The surface covered by the starting nanobody lay near the N-terminus of its target, an alphaproteobacterial 4a-hydroxytetrahydrobiopterin dehydratase. It consisted of the first helix and the following loop, where hydrophobic side chains sat among acidic and polar ones. All structures and binding outcomes here were predicted computationally, and none was measured in an assay.

Target sequence: MNEKLLSYFLENNWEVRSDNKTALKVFKFKDFKCAFSWMILLAFVSENQNHHPEWKNVYNKIEVTLTTHDLGMLSERDVNLAKEMDKEFEKYIQKV

Starting nanobody: QVQLQESGGGLVQAGGSLRLSCAASAAISSFYQLGWYRQAPGKERAAAAAAYSSGNTAAADSVKGRFTISRDNAKNTVYLQMNSLKPEDTAVYYCAASYIGSPYPNYWGQGTQVTVSS

Folding the sequences together gives this model.
């Protein structure tokens, strides 16, 4: 993972884990409806990018883990999905 | 307001080592993420290494195996041990700290110059 990709994760509060293999972030929303609607939106984004997260929803929180499975490490594909996740999440925090 | 102060920079020959320190004016255990960034001449500032509250660390491939980030919570200090230094490592090195949920690092240090001569 080059310095530009690492910078993106650090500057957007993604935790890089397991020797650059995965990136993790917890997204917290106002309520379940907000969390689930964001998750639905990002499911479509993930399908359009042909790149899918490992993720878990508990009430108003979504824990996301990104990796490029066929590489066994992080790649630009993970950053591209992370950017969309962060961009759409901003719309939820700005409405508050 | 937390202040971060870097020290330990200087001139070193290629193959040499330096240890950078970043002293914080508040408990570093309160941060989610502590990182070292660098800006080489003519380039954008970019992340070299990070430490997380979980105990995990990360490093860019360009420095992996050569640079080690560590923390001493009792001294409120973050370290960057730089070994096998190369001329390409010449840059201003910045310490940065973030709270969880922040879109940008909350605090930056002023920077310390590292120069690696061939």
């Amino acid at each position: 993972m080059n310095e530009k990709l690492l910078s993106y994760f650090l500057e957007n509060n993604w935790e890089v884990r397991s020797d650059n293999k995965t990136a993790l972030k917890v997204f917290k929303f106002k309520d379940f409806k907000c969390a689930f609607s964001w998750m639905i939106l990002l499911a479509f984004v993930s399908e359009n990018q042909n790149h899918h997260p490992e993720w878990k929803n508990v009430y108003n929180k979504i824990e996301v883990t990104l990796t490029t499975h066929d590489l066994g490490m992080l790649s630009e594909r993970d950053v591209n999905l992370a950017k969309e996740m962060d961009k759409e999440f901003e719309k939820y925090i700005q409405k508050v | 307001q937390v202040q971060l102060q870097e020290s330990g920079g200087g001139l070193v020959q290629a193959g040499g080592s330096l240890r950078l320190s970043c002293a914080a004016s508040a408990a570093i255990s309160s941060f989610y993420q502590l990182g070292w960034y660098r800006q080489a001449p003519g380039k954008e500032r970019a992340a070299a290494a990070a430490a997380y509250s979980s105990g995990n660390t990360a490093a860019a491939d360009s420095v992996k195996g050569r640079f080690t980030i560590s923390r001493d919570n009792a001294k409120n200090t973050v370290y960057l041990q730089m070994n096998s230094l190369k001329p390409e490592d010449t840059a201003v090195y910045y310490c940065a700290a973030s709270y969880i949920g922040s879109p940008y690092p909350n605090y930056w240090g002023q920077g310390t110059q590292v120069t690696v001569s061939s």

Numbering is sequential along each chain, with no antibody scheme applied. Every replacement was in the binder, and each round started from the best design so far.

## Round 1: I100V

I100V shortened a CDR3 residue that only grazed target Asn13. Predicted binding was preserved. Val100 made no lasting contact, so there was probably little to lose, and Ile100 stayed.

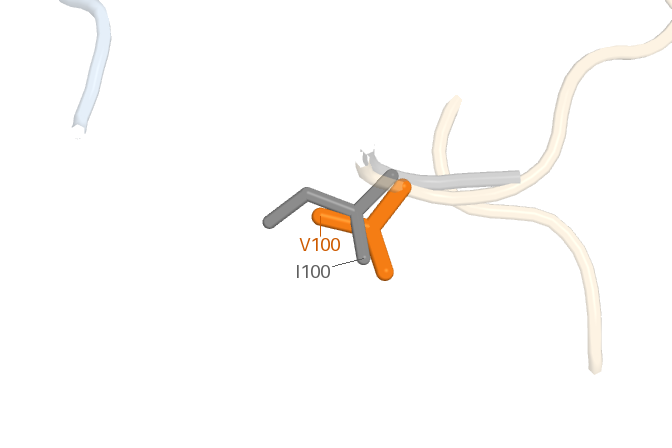
I100V, with no target residue near enough to draw; close-ups show old side chains in gray, new ones in orange and target residues in blue. These views use one predicted model apiece and draw its polar contacts as dashes; a bond that most other predictions lack is treated as absent in the text.

## Round 2: Q33K/Y52F

Gln33 in CDR1 packed against target Leu10 and hydrogen-bonded to its backbone. Tyr52 in CDR2 lay against target Glu15 and bonded to the backbone of Trp14 and Val16. The binder with Q33K/Y52F was predicted to match the starting design.

Lys33 bonded to target Asn13 instead, Phe52 kept only the Glu15 packing, and the binder shifted. New contacts may have offset those lost. Neither replacement was kept.

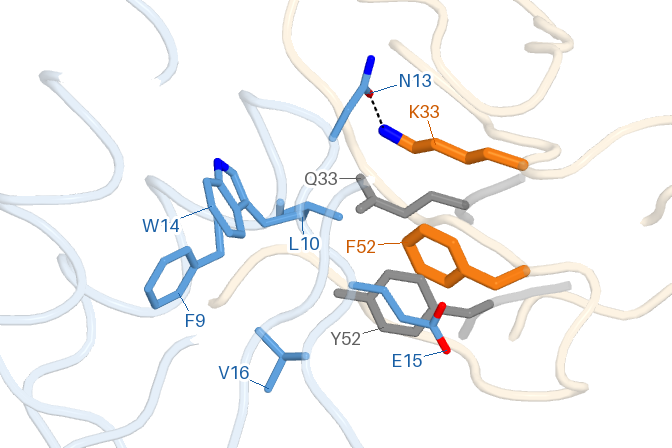
Q33K/Y52F with target Leu10, Asn13, Trp14, Glu15 and Val16.

## Round 3: A58S

Ala58 in CDR2 rested on target Val16. When A58S was introduced, predicted binding held steady. Ser58 touched the same valine, and its hydroxyl presumably offered nothing to a hydrocarbon neighbor. It was not adopted.

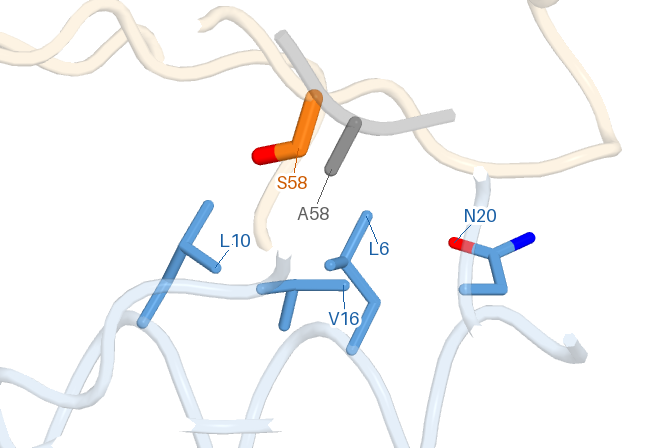
A58S with target Leu6, Leu10, Val16 and Asn20.

## Round 4: S54T

Ser54 in CDR2 hydrogen-bonded to target Glu15. Comparing S54T with the starting design, the predicted advantage went to the variant.

Thr54 kept the bond and also packed against the glutamate, as binder Tyr32 now did. Threonine adds a methyl while retaining the hydroxyl, which likely let it cover Glu15 more closely. This became the best design so far.

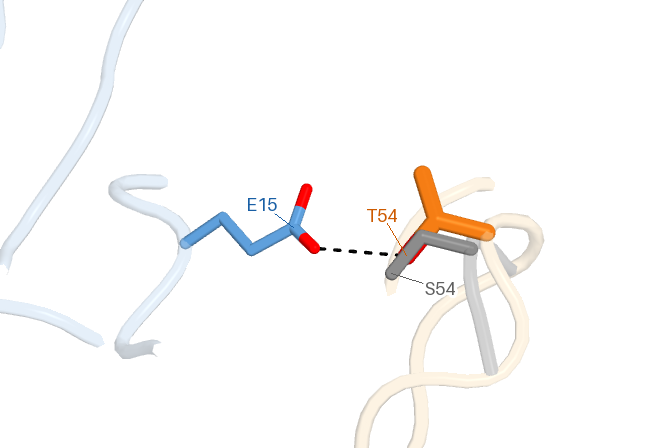
S54T with target Glu15.

## Round 5: Y52P/S98K

Tyr52 packed on target Trp14 and Glu15 and bonded to the neighboring backbone, while Ser98 in CDR3 just brushed target Asn13. With Y52P/S98K, predicted binding was greatly diminished.

Pro52 had no stable contact, Lys98 reached the backbone of target Glu11, and binder Tyr32 lost Glu15. Proline may have distorted CDR2, but the lysine could also have contributed. Both were discarded.

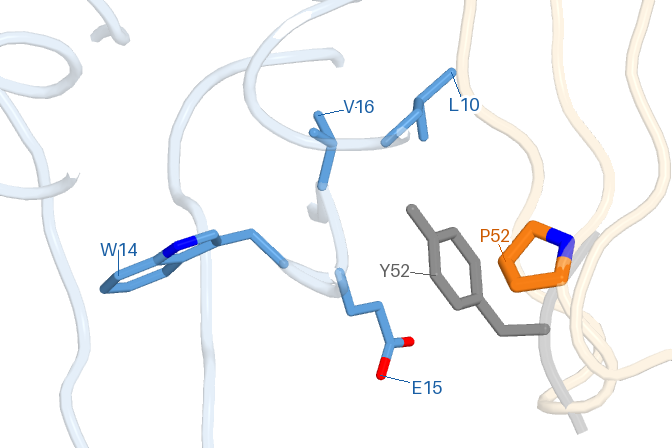
Y52P with target Leu10, Trp14, Glu15 and Val16.

## Round 6: Q33K

Q33K, this time alone, replaced the glutamine that packed on and bonded to target Leu10. The variant was predicted to underperform the best design so far.

As in round 2, Lys33 turned to target Asn13, the binder shifted, and its Arg38 lost a salt bridge to target Glu3, which now sat near the like-charged binder Asp61. That seemed unfavorable, though the earlier tie suggested the cost depended on the accompanying residues. Gln33 stayed.

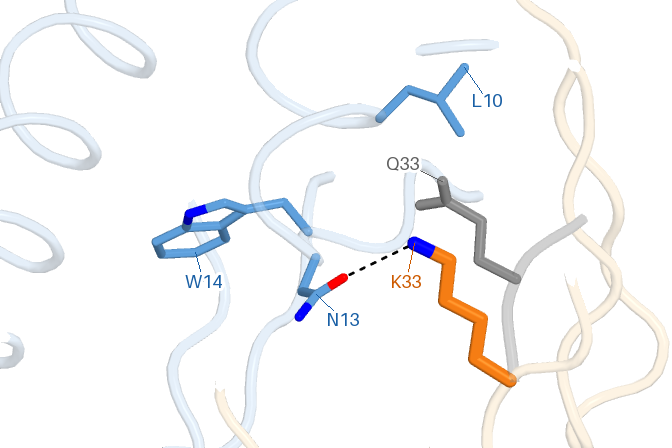
Q33K with target Leu10, Asn13 and Trp14.

## Round 7: S98T

Ser98 had only a marginal contact with target Asn13. When S98T was introduced, modelled binding declined.

Thr98 found no steady partner, the binder moved, and its Gln33 lost target Leu10. A branched side chain may have crowded the base of CDR3, an indirect effect the contacts could not confirm. The replacement was dropped.

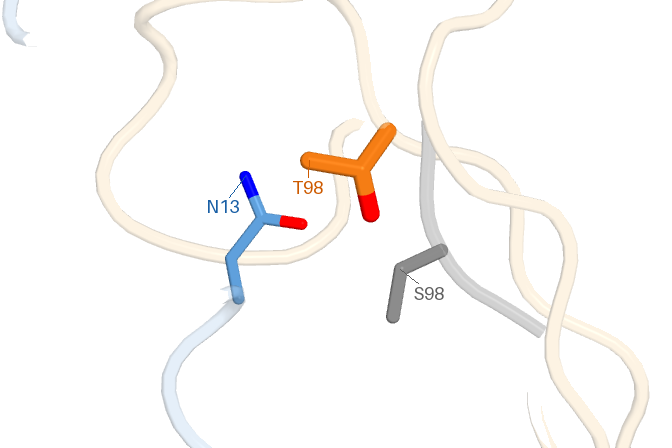
S98T with target Asn13.

## Round 8: Y52N

Y52N removed the ring that lay on target Trp14 and Glu15, along with its bonds to the loop backbone. Against the best design so far, the prediction was a tie.

Asn52 both packed against and hydrogen-bonded to target Glu15, apparently compensating for the missing ring. Tyr52 was retained.

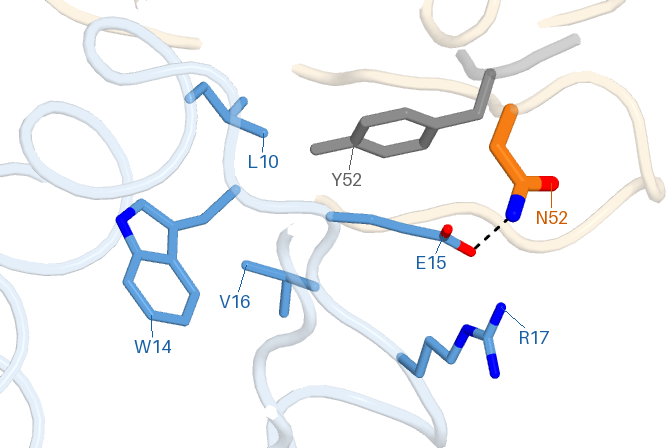
Y52N with target Leu10, Trp14, Glu15, Val16 and Arg17.

## Round 9: A58V

Ala58 touched only target Val16. With A58V, predicted binding was enhanced.

Val58 reached target Leu6 and Leu10 as well, bridging hydrophobic residues of the helix and loop. The extra nonpolar bulk probably filled space that alanine and serine had left open. Elsewhere, binder Ser98 gained a hydrogen bond to target Asn13 and Ile100 settled on target Val26. A58V was carried forward with S54T.

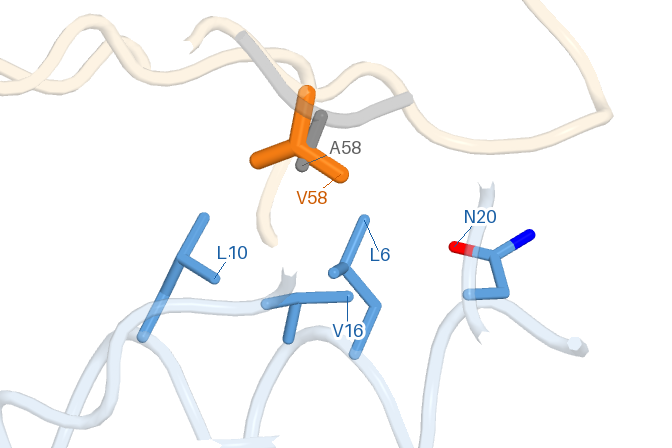
A58V with target Leu6, Leu10, Val16 and Asn20.

## Round 10: S98G/Y99L

Ser98 and the backbone of Tyr99 both hydrogen-bonded to target Asn13. The binder with S98G/Y99L was predicted to equal the best design so far.

Gly98 hardly touched the asparagine, but Leu99 kept the backbone bond, suggesting that neither the serine hydroxyl nor the tyrosine ring was essential. The pair was not kept.

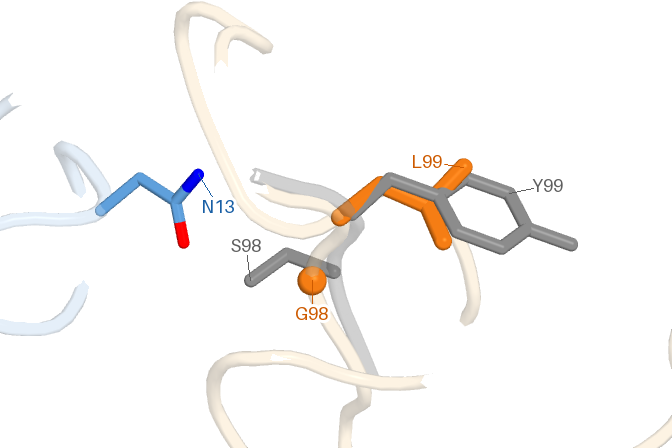
S98G/Y99L with target Asn13.

## Round 11: Y52F

Tyr52 now bonded to the backbone of target Trp14 and packed on Trp14 and Glu15. When Y52F was introduced alone, computed binding stayed level.

Phe52 lost the bond but extended its packing to target Leu10, plausibly an even trade. The best design so far was unchanged.

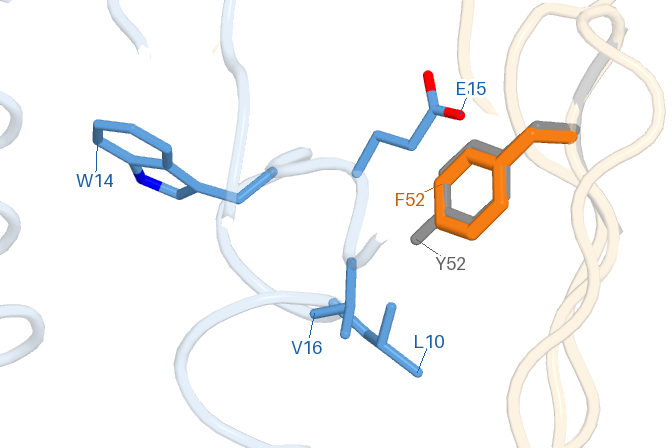
Y52F with target Leu10, Trp14, Glu15 and Val16.

## Round 12: Y104W

Tyr104 in CDR3 leaned on target Glu90, in a helix near the C-terminus. Y104W and the best design so far came out even in predicted binding. Trp104 also reached target Ile93, but this contact, perhaps too peripheral, brought no benefit. It was not adopted.

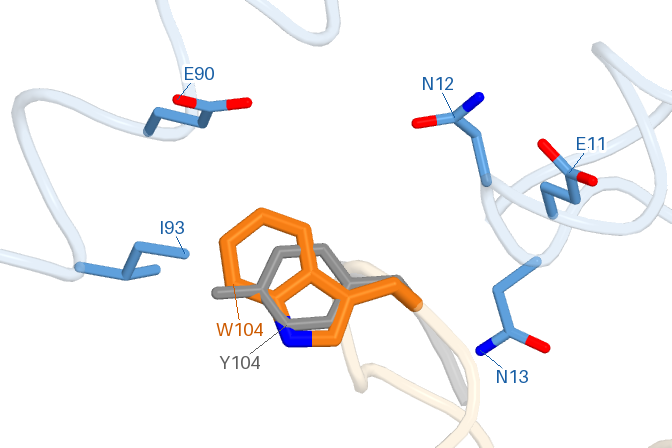
Y104W with target Glu11, Asn12, Asn13, Glu90 and Ile93.

## Round 13: Y104K

Y104K replaced the same ring on target Glu90 with a positive charge. Predicted binding was again preserved. Lys104 hydrogen-bonded to target Asn12 and formed no salt bridge with the nearby glutamates. The position appeared tolerant, and Tyr104 stayed.

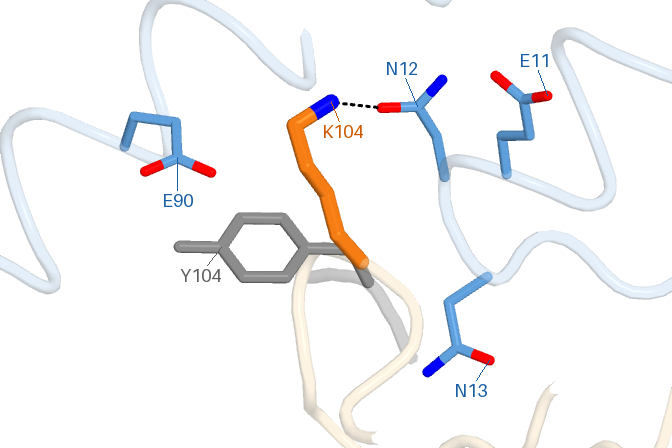
Y104K with target Glu11, Asn12, Asn13 and Glu90.

## Round 14: Y99Q

Tyr99 contacted target Asn13 through its backbone. The binder with Y99Q was predicted to fall short of the best design so far.

Gln99 lost that hydrogen bond, and binder Ile100 left target Val26. Since leucine had been tolerated alongside Gly98, a hydrophobic side chain here may have helped position the loop. Y99Q was discarded.

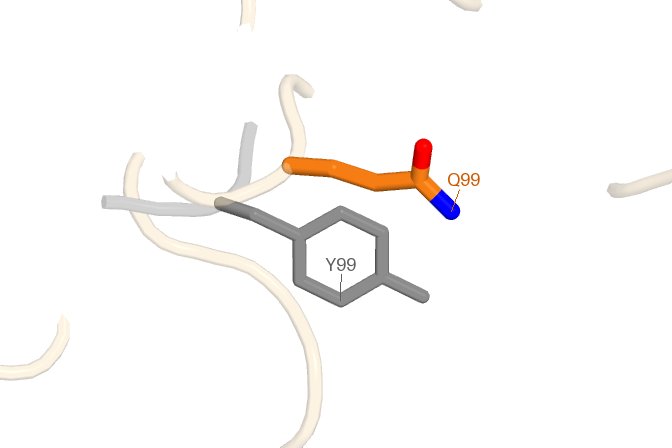
Y99Q, with no target residue close enough to be drawn.

## Round 15: Y52F/P105I

Tyr52 sat on target Trp14 and Glu15, bonded to the Trp14 backbone, and Pro105 in CDR3 packed against target Glu11. When Y52F/P105I was introduced, predicted binding improved.

Phe52 behaved as in round 11. Ile105 kept the Glu11 packing and added a backbone-to-backbone hydrogen bond with it; unlike proline, isoleucine has an amide hydrogen to donate. Because Y52F alone had tied on this same design, P105I was the likely source of the gain. Both were carried forward.

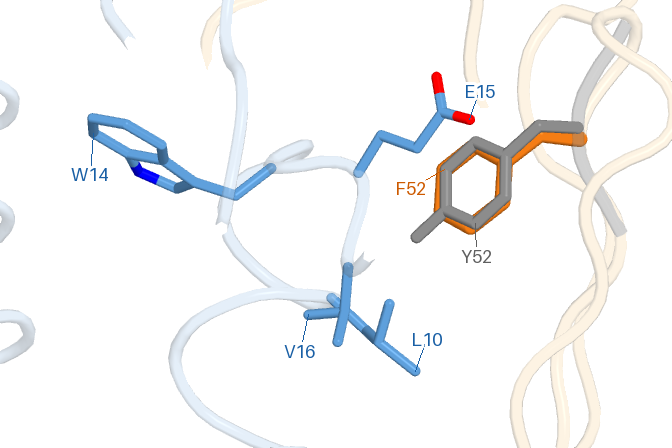
Y52F with target Leu10, Trp14, Glu15 and Val16.

## Round 16: Q33W/F52W

Gln33 contacted target Leu10 and now also bonded to Asn13, while Phe52 covered target Leu10, Trp14 and Glu15. Between Q33W/F52W and the best design so far, the predicted advantage lay with the latter.

Trp33 held Leu10 but lost Asn13, Trp52 exchanged Trp14 for Val16, and binder Tyr32 came away from target Glu15. Two large rings may have overcrowded this area, although their effects could not be separated. Neither was kept.

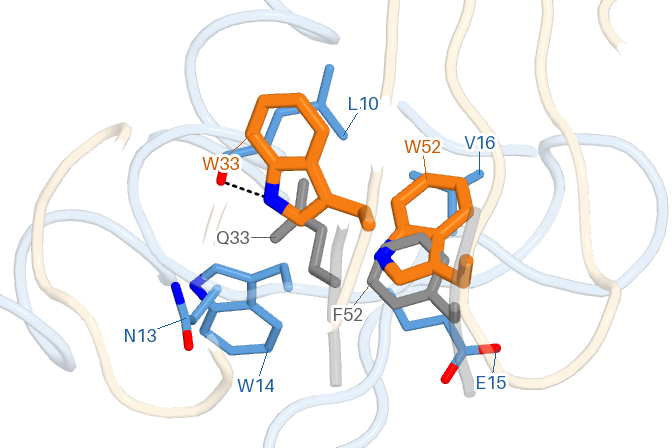
Q33W/F52W with target Leu10, Asn13, Trp14, Glu15 and Val16.

## Round 17: F52P/Y99H

Phe52 packed on target Leu10, Trp14 and Glu15, and the Tyr99 backbone bonded to target Asn13. With F52P/Y99H, modelled binding was diminished.

His99 kept its bond, but Pro52 touched only Glu15, and binder Gln33 lost target Leu10 and Asn13. Proline was again a suspect, though again not tested alone. The pair was dropped.

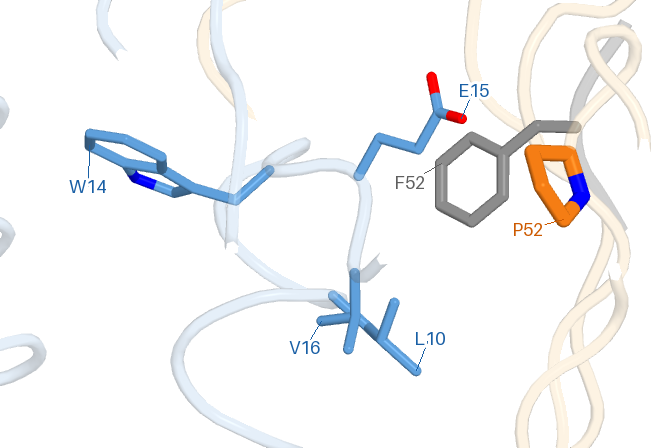
F52P with target Leu10, Trp14, Glu15 and Val16.

## Round 18: P103L/Y104N

Pro103 in CDR3 packed on target Phe89 and Ile93, with its backbone bonded to target Lys25. Tyr104 by now only skimmed target Glu11, Asn12, Asn13 and Glu90. The binder with P103L/Y104N was predicted to outbind the best design so far.

Leu103 kept proline's contacts and spread onto target Asp86 and Glu90, while Asn104 remained marginal. Fuller coverage of this helix by leucine was a plausible reason, but neither replacement was isolated. Both were carried forward.

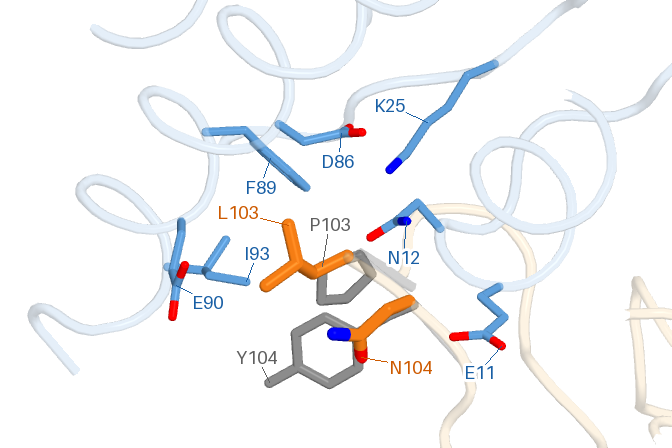
P103L/Y104N with target Glu11, Lys25, Asp86, Phe89, Glu90 and Ile93.

## Round 19: I100F/L103W

Ile100 rested on target Val26, and Leu103 spanned target Asp86, Phe89, Glu90 and Ile93. When I100F/L103W was introduced, predicted binding declined.

Phe100 still touched Val26, and Trp103 kept the backbone bond to target Lys25 but lost Asp86. The rigid rings gained no partners and perhaps fitted less well, though either could have been responsible. Both were discarded.

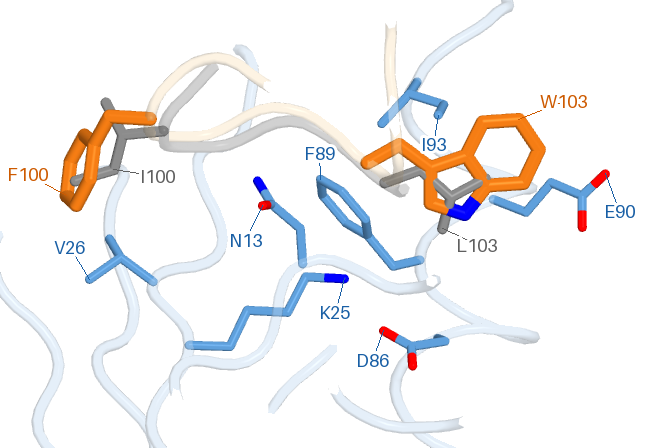
I100F/L103W with target Lys25, Val26, Asp86, Phe89, Glu90 and Ile93.

## The final design

The best design overall came from round 18 and carried Y52F/S54T/A58V/P103L/Y104N/P105I. It was predicted to bind far better than the starting nanobody, with a confidently modelled interface.

Final sequence: QVQLQESGGGLVQAGGSLRLSCAASAAISSFYQLGWYRQAPGKERAAAAAAFSTGNTVAADSVKGRFTISRDNAKNTVYLQMNSLKPEDTAVYYCAASYIGSLNINYWGQGTQVTVSS

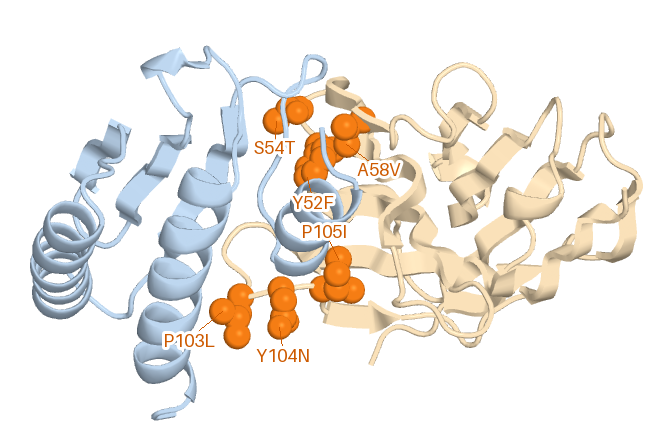
The whole final complex, with the target in pale blue, the binder in pale orange and side chains that differ from the start as orange spheres.

## What this target wants from a binder

The predictions favored moderate hydrophobic bulk on the target's nonpolar patches. Binder Val58 suited target Leu10 and Val16, and Leu103, introduced with Asn104, covered the helix around target Phe89 and Ile93.

On the polar parts, they favored hydrogen bonds combined with close packing. Target Glu15 was held by binder Tyr32, Thr54 and Asn56, and target Glu11 by the side chain and backbone of binder Ile105, helped by framework Tyr37, Arg45 and Trp108. Target Asn13 was met by binder Gln33, Ser98 and the CDR3 backbone. Binder position 52 accepted tyrosine, phenylalanine or asparagine, and position 104 tolerated both aromatic and charged residues.

In the binder, the predictions argued against threonine at 98, glutamine at 99 and, when introduced alone, lysine at 33. On the weaker evidence of paired replacements, they also discouraged proline at 52 and larger aromatic rings at 33 and 52 or at 100 and 103.